The target was a YbaK/aminoacyl-tRNA synthetase-associated domain-containing protein from a Candidatus Uhrbacteria bacterium.

Target sequence: MAIAKKILNALGKHQVKYRVLPHKTVYTAYDLATTLGEELGKVAKTLLVRADRRYVLVVLPASVRLDLPKLAKLLKAKAVSIAPEAAIKKLKLTPGTTPPFGSLVGLEVALEKGLTTAGDIIVRAGSLTESLGMKVKDFVKMEQPILGAFGVKGKIPKSAKKQVASRKRAASTSKRKARR

Starting minibinder: SRAARILRRAYREFKRKGDNFGDFFSAFLRALAESGFSERLLERIRQYADQDDEDFFERIIDIAEEE

Folding the sequences together gives this model.
């Protein structure tokens, strides 16, 4: 399925320079980064969150997990949770390929500030086989998101941690990363 | 259920190999799609993949048991 014309037209209206990135079917932002040969920190994932009585699109790098307590503080919400599938369907969003363009669906956007230093980011756009590359500054100008720190590093597989630890032992003493 | 058994076997292999969770979950979703499970079920499970959090496996198993 190709990227919807509504998305491409909106990017044109906002004069956002973008690239359409075709790829094989991928289901996760992590797999997308691997497939495109991109850094995890440059590939965004978009989650629908319920914050009290409203929904927010939450955009964060593939390299981190969503920290719900920190997001609650950022949004000044008493309760935040991942939105149920019914809400995603009602809002006509696409789970696993949700575009980050809240302005097109009447939703606020929260952007994890780690993405603001990426320069170029890759986002999903409702397609399993096509994604979008753009400058993060153009995304921020278009969506005027709430910026904040609400990511936490995900768990790293033991084989990857062992390889990293071996390299650090060769260069210097290192501190063990938190396991999650 | 069949989907739950597929999930548990795939998770056991993931733990044995020490692979990245994202690679495991992508392979798991591909296997379910190839096994003829509904796209609706796959979409329900897919939203948890971008959580990148093993702790939601119980929810995924519950969803798979509904199949």
């Amino acid at each position: 399925m190709a990227i919807a014309k509504k998305i491409l037209n909106a990017l044109g209206k906002h004069q956002v320079k973008y690239r359409v990135l075709p790829h094989k079917t991928v289901y996760t932002a992590y797999d997308l980064a691997t497939t495109l040969g991109e850094e995890l920190g440059k590939v965004a994932k978009t989650l629908l969150v319920r914050a009290d009585r409203r929904y927010v699109l939450v955009v964060l790098p593939a390299s981190v997990r969503l920290d719900l307590p920190k997001l609650a503080k950022l949004l000044k919400a008493k309760a935040v949770s991942i939105a149920p599938e019914a809400a995603i369907k009602k809002l006509k969003l696409t789970p696993g390929t949700t575009p980050p363009f809240g302005s097109l669906v009447g939703l606020e956007v929260a952007l994890e500030k780690g993405l603001t230093t990426a320069g170029d980011i890759i986002v999903r756009a409702g397609s399993l086989t096509e994604s979008l590359g753009m400058k993060v500054k153009d995304f921020v100008k278009m969506e005027q998101p709430i910026l904040g720190a609400f990511g936490v590093k995900g768990k790293i597989p033991k084989s990857a941690k062992k390889q990293v630890a071996s390299r650090k032992r060769a260069a210097s003493t290192s501190k063990r990363k938190a396991r999650r | 259920s069949r989907a739950a058994r597929i999930l548990r076997r795939a998770y056991r292999e993931f733990k044995r190999k020490g692979d990245n969770f994202g690679d495991f979950f992508s392979a798991f979703l591909r296997a379910l799609a190839e096994s003829g499970f509904s796209e609706r079920l796959l979409e329900r499970i897919r939203q948890y993949a971008d959580q990148d959090d093993e702790d939601f496996f119980e929810r995924i198993i519950d969803i798979a048991e509904e199949e």

Every structure and outcome here came from a computer model, so the effects are plausible predictions that no experiment has checked.

The first design changed the binder's arginine 30 to glycine and arginine 46 to valine, and was predicted to weaken binding. The model could not place the binder reliably before or after, so no contact explained the result. The starting sequence remained the working design.

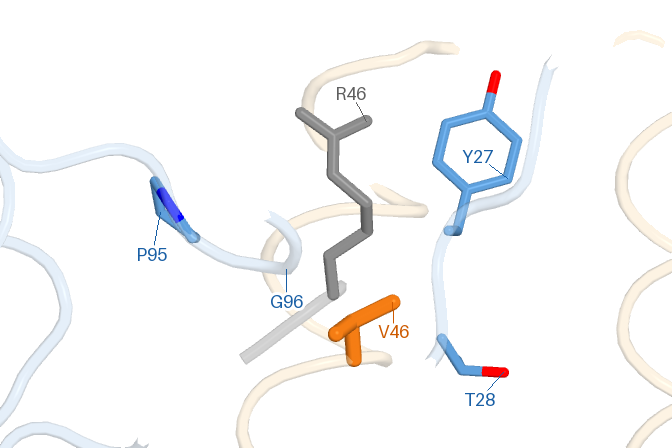
Arginine 46 to valine is shown with target Tyr27 and Pro95, the old side chain in gray, the new in orange and the target's residues in blue. These views use one predicted model apiece and draw its polar contacts as dashes; a bond that most other predictions lack is treated as absent in the text.

Arginine 40 to alanine in helix 3, with glutamate 54 to methionine in helix 4, was inferior by the score. Two charges were gone, but the binder's position stayed too uncertain to say why that mattered. The pair was dropped.

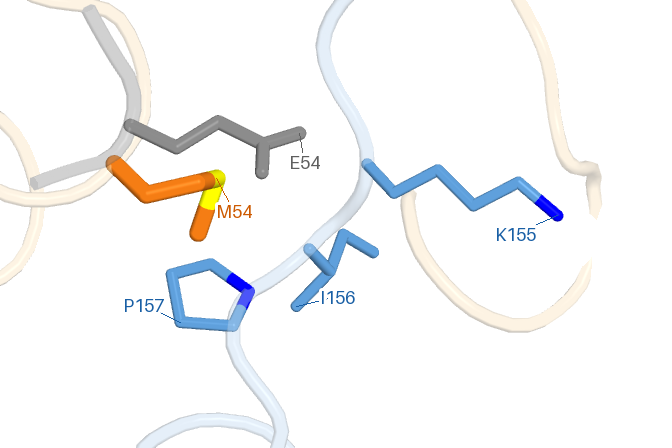
Glutamate 54 to methionine is shown with target Lys155, Ile156 and Pro157, the old binder overlaid on the new pose.

Next came glutamate 43 to threonine, glutamine 47 to phenylalanine and aspartate 55 to glutamate, which left the score about level. An aromatic ring on helix 3 had not settled the binder onto the target, and nothing was kept.

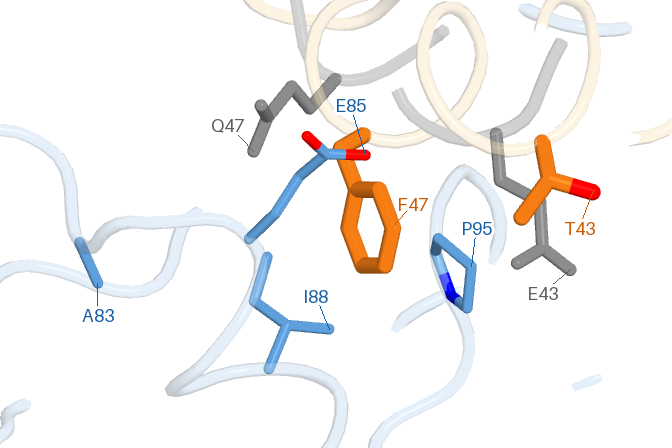
Glutamine 47 to phenylalanine and glutamate 43 to threonine appear with target Glu85, Ile88 and Pro95.

Serine 26 to alanine in helix 2, together with glutamine 47 to tryptophan, was expected to hurt. One mutation removed a hydroxyl and the other added a bulky ring, but without a dependable complex neither could be blamed. Both were discarded.

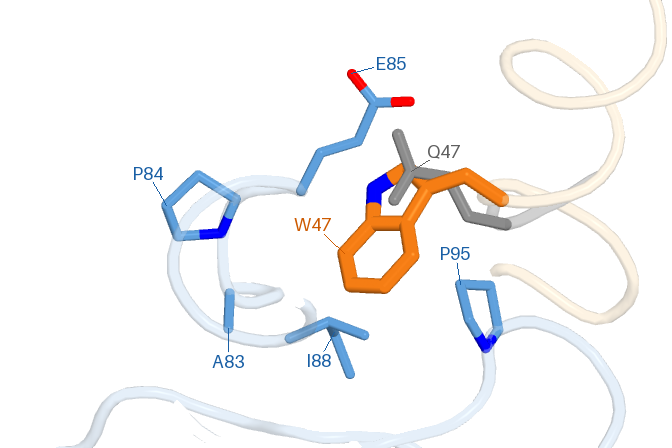
Glutamine 47 to tryptophan appears with target Glu85, Ile88 and Pro95, the two binders superimposed.

Changing alanine 49 to isoleucine and glutamate 54 to alanine was predicted to weaken binding. Both positions became more hydrophobic, the binder still found no definite site, and the working design stood.

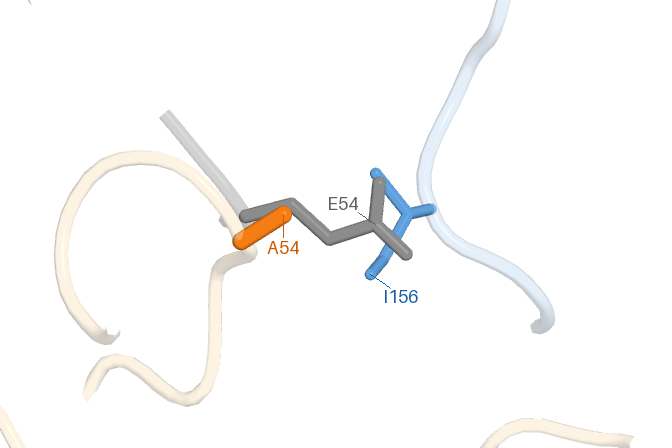
Glutamate 54 to alanine is drawn with target Ile156, the old binder laid over the new pose.

Arginine 46 to phenylalanine with alanine 49 to glycine proved inferior by the score and was set aside. Glycine tends to loosen a helix, which may have contributed, though there were no trustworthy contacts to consult.

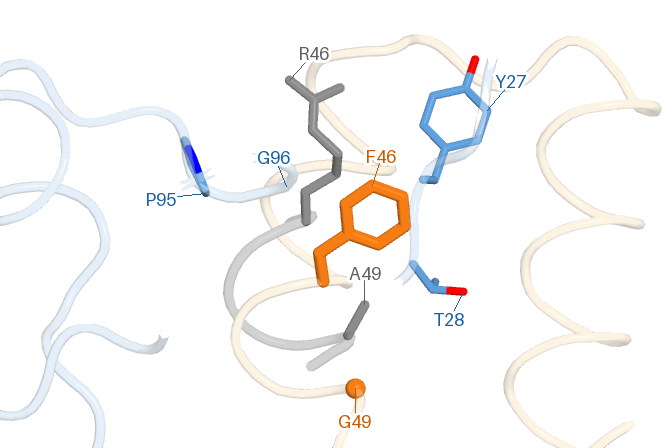
Arginine 46 to phenylalanine and alanine 49 to glycine are shown with target Tyr27, Thr28 and Pro95.

Aspartate 23 to serine and serine 26 to alanine were predicted to make little difference. Trimming these helix 2 side chains left the docking unresolved, and the starting sequence stayed in place.

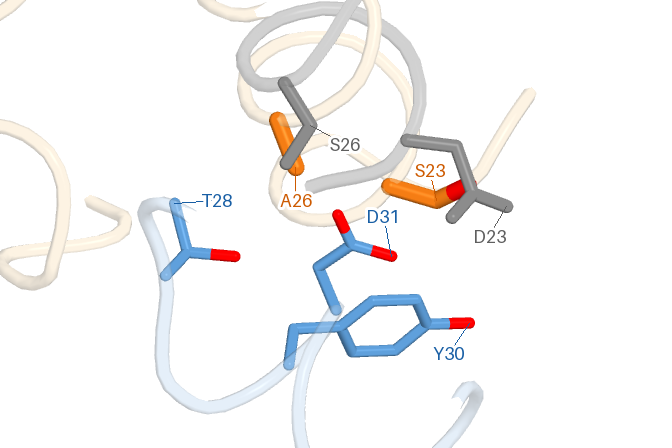
Serine 26 to alanine and aspartate 23 to serine appear with target Thr28, Tyr30 and Asp31.

Aspartate 23 to glutamine, paired with phenylalanine 57 to tyrosine in helix 4, was predicted to strengthen binding. The model now gave a credible complex, in which the binder's Gln23 rested against target Tyr30 while its Tyr57 made no lasting contact. A longer, neutral side chain may have suited that ring better than a short acid, though the two mutations were not tested apart. This became the working design.

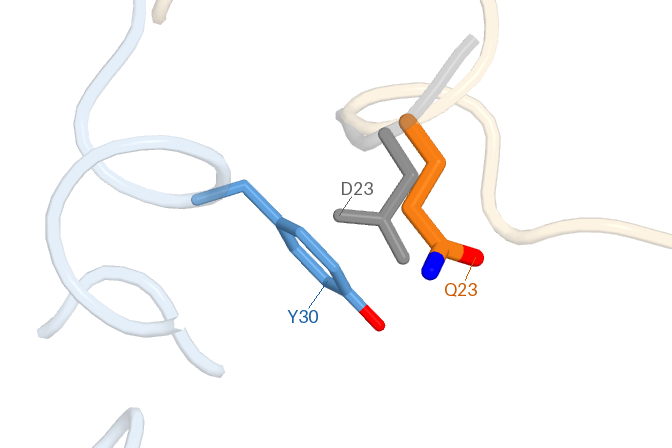
Aspartate 23 to glutamine is shown with target Tyr30, the old binder overlaid on the new pose.

Glutamine 47 to valine and aspartate 55 to glycine were expected to help, and both were carried forward. The binder's Gln47 had leaned on target Glu85, whereas valine also reached Ile88 and Pro95, a nonpolar patch that plausibly suited a compact hydrocarbon. Position 55 gave up only a glancing touch with target Lys161. The binder also shifted, so that its Arg30 hydrogen-bonded to the backbone of target Thr25 and its Arg59 formed a salt bridge with target Glu85.

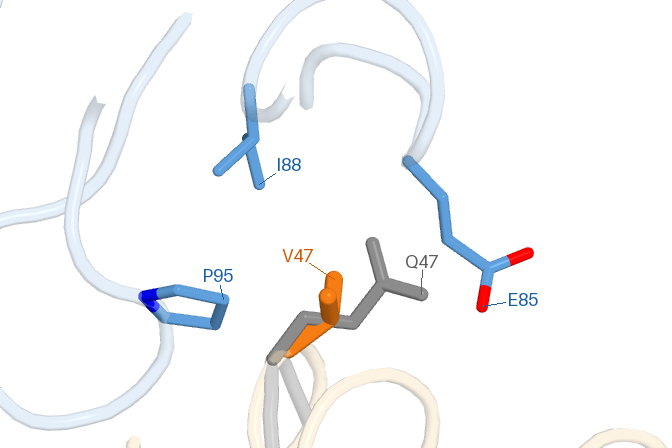
Glutamine 47 to valine appears with target Glu85, Ile88 and Pro95, the two binders superimposed.

Arginine 46 to tryptophan, with glutamate 54 to aspartate, was predicted to weaken binding greatly. The binder's Arg46 had lain against target Tyr27 and Pro95 and donated a hydrogen bond to the proline's backbone, while its Glu54 had no regular partner. After the mutations the model could no longer place the binder, probably because a rigid ring could not replace arginine's flexible reach. The pair was rejected.

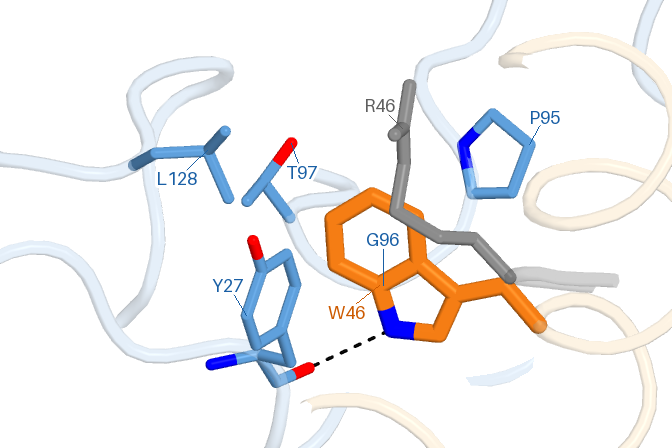
Arginine 46 to tryptophan is drawn with target Tyr27, Pro95 and Leu128.

A design with arginine 46 to tyrosine and tyrosine 48 to arginine was far inferior by the score, and was dropped. The binder's Tyr48 had only grazed target Glu85, so the loss of Arg46 and its contacts again seemed the likelier reason that the complex became uncertain.

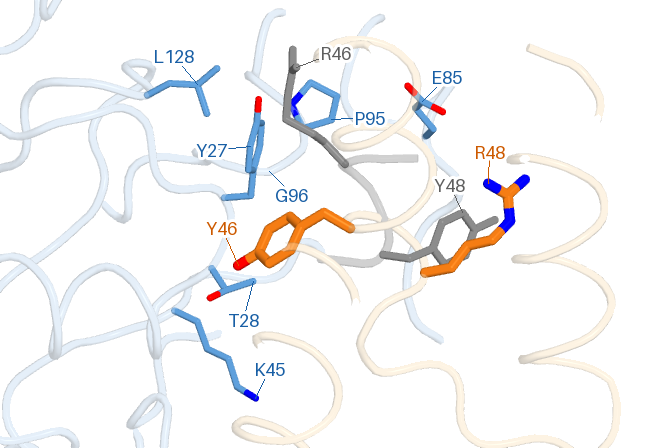
Arginine 46 to tyrosine and tyrosine 48 to arginine are shown with target Tyr27, Glu85 and Pro95.

On helix 2, glycine 22 to alanine, serine 26 to asparagine and arginine 30 to histidine were together predicted to strengthen binding. The binder moved, and Ala22 set its methyl against target Thr28 and Tyr30, where glycine had offered a backbone hydrogen bond to Thr28. Asn26 kept serine's hydrogen bond and packing with target Asp31, but traded a bond to Thr28 for one to the Tyr27 backbone. His30 preserved the bond to the target's Thr25 backbone and added packing against Thr25 and Tyr27. The helix seemed to fit this stretch more snugly, and all three mutations entered the working design.

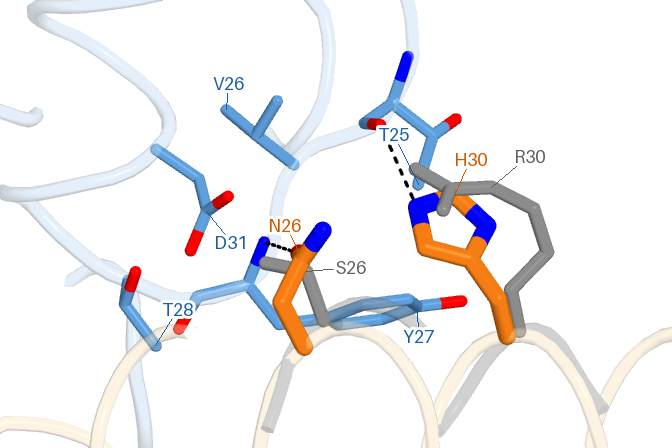
Serine 26 to asparagine and arginine 30 to histidine appear with target Thr25, Tyr27, Thr28 and Asp31.

Returning asparagine 26 to serine while changing histidine 30 to tyrosine was expected to hurt. Serine bonded only to target Thr28, giving up the Tyr27 backbone and Asp31. The new tyrosine picked up a hydrogen bond to target Asp31 and still held the Thr25 backbone and Tyr27, but no longer packed against Thr25. That exchange apparently fell short, so asparagine and histidine stayed.

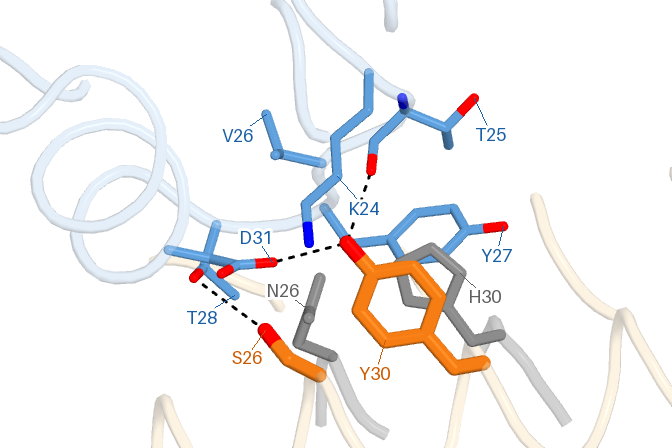
Histidine 30 to tyrosine and asparagine 26 to serine are drawn with target Thr25, Tyr27, Thr28 and Asp31.

Asparagine 26 to serine, now with arginine 46 to glutamine, was predicted to weaken binding sharply. Serine kept target Asp31 but missed the Tyr27 backbone. Glutamine still lay against target Tyr27 and Pro95 but missed the proline's backbone, and the binder's His30 lost its bond to the Thr25 backbone. Side-chain packing seemed a poor substitute for hydrogen bonds to the target's main chain, and the design was discarded.

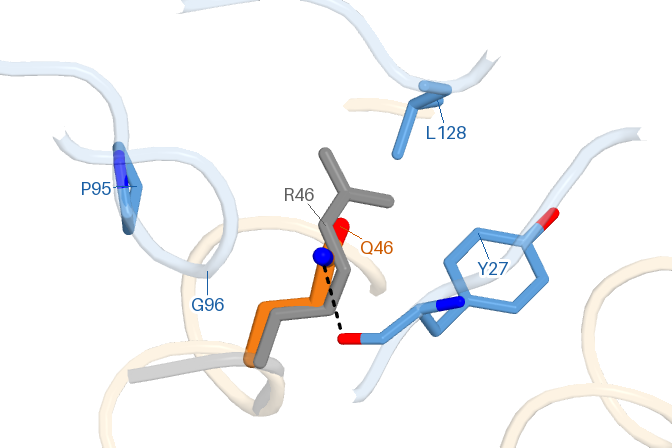
Arginine 46 to glutamine is shown with target Tyr27 and Pro95, the old binder laid over the new pose.

Arginine 44 to methionine and aspartate 52 to tryptophan came out far inferior by the score. The binder's Arg44 had formed a salt bridge with target Glu85, and its Asp52, in a loop, had sat against target Arg65. Both mutations removed a charge that complemented its neighbor, and either could explain why the binder no longer docked reliably. Neither was retained.

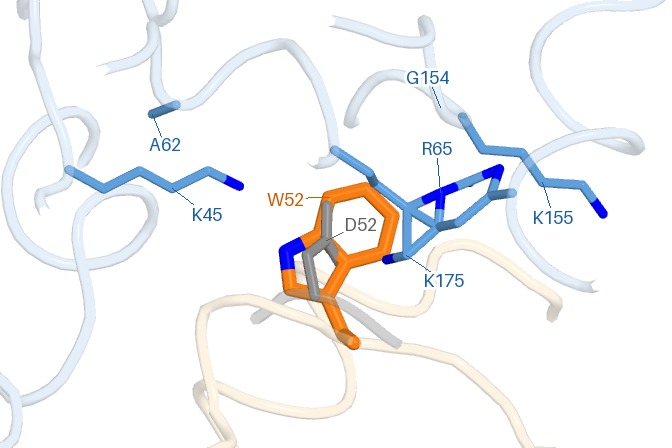
Aspartate 52 to tryptophan appears with target Lys45, Arg65 and Lys155.

Glutamate 43 to alanine and glutamine 51 to threonine, both on helix 3, were expected to help and joined the working design. Their own contacts hardly changed, with position 43 still brushing target Pro95 and position 51 still meeting Ile82. Elsewhere, the binder's Tyr48 gained a hydrogen bond to target Glu85 and its Phe56 settled against Ile82. Shorter side chains may have let those neighbors approach.

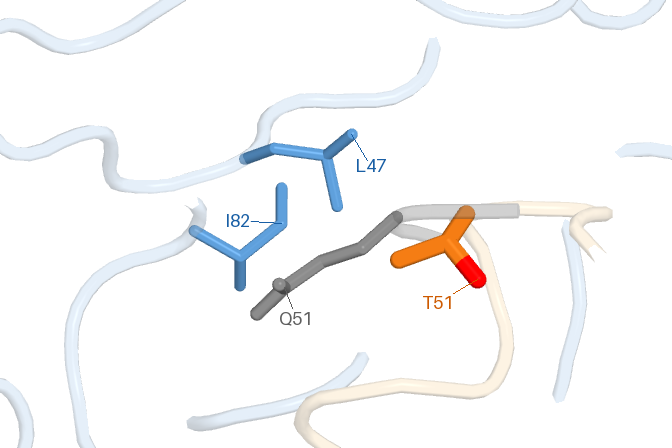
Glutamine 51 to threonine is drawn with target Leu47 and Ile82.

Arginine 2 to lysine, arginine 8 to glutamate and phenylalanine 56 to aspartate were predicted to weaken binding. The first two, on helix 1, produced only a faint touch between Glu8 and target Lys175. Asp56 lost phenylalanine's contact with target Ile82, as might be expected of a charge replacing a hydrophobic ring. The binder shifted, its Asn20 gaining a hydrogen bond to target Tyr30 while its Tyr48 and Arg59 let go of Glu85. The working design was unchanged.

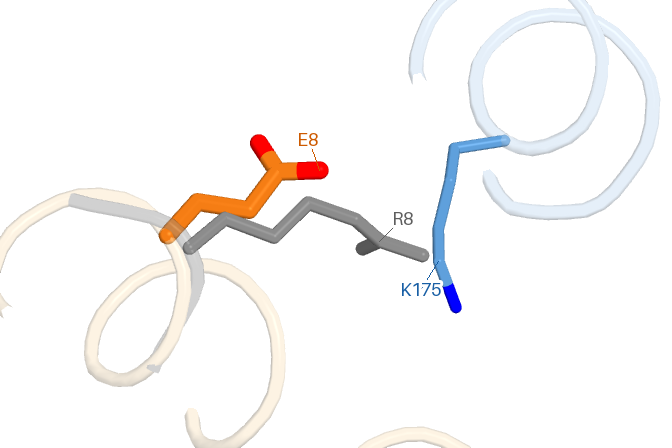
Arginine 8 to glutamate is shown with target Lys175, the two binders superimposed.

Arginine 8 to glutamate, this time with glutamate 58 to proline in helix 4, was superior by the score and was kept. Neither position held the target before or after, so contacts did not explain the gain. It did suggest that Glu8 was tolerable, pointing to Asp56 as the likelier problem in the previous design.

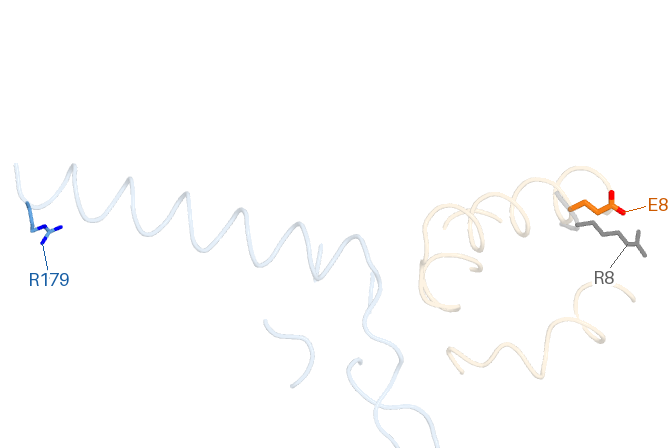
Arginine 8 to glutamate appears with target Arg179.

That design was the best overall, far superior to the start by the score and with a confidently modelled interface. Its sequence was: SRAARILERAYREFKRKGDNFAQFFNAFLHALAESGFSERLLARIRVYADTDDEGFYPRIIDIAEEE

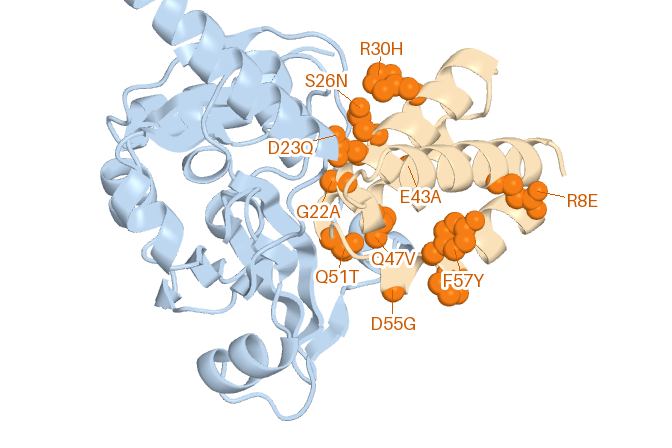
The final complex is shown with the target in pale blue, the binder in pale orange and the side chains that differ from the start as orange spheres.

Taken together, the predictions favored a binder that gripped the target's Thr25 to Asp31 stretch between two helices, although mutations always came in groups and individual credit remained an inference. On helix 2, they favored a small alanine at 22 against target Thr28 and Tyr30, and a neutral glutamine at 23 reaching Tyr30, Pro157 and Ser159. Asparagine at 26 and histidine at 30 supplied hydrogen bonds to the target's backbone, with the binder's Leu29 against Tyr27. The preceding binder loop added hydrogen bonds to target Lys155 and Lys158.

On helix 3, the predictions favored arginine at 46 for target Tyr27 and the Pro95 backbone, and a compact hydrophobe at 47 for Ile88. Charges matched their neighbors, with the binder's Arg44 at target Glu85, Asp50 at Lys45 and the Ala29 backbone, and Asp52 at Arg65. The binder's Thr51 and Phe56 covered target Ile82. The predictions argued against replacing Arg46 with a ring or a shorter side chain, returning position 26 to serine, stripping the charges at 44 and 52, or putting an acid at 56.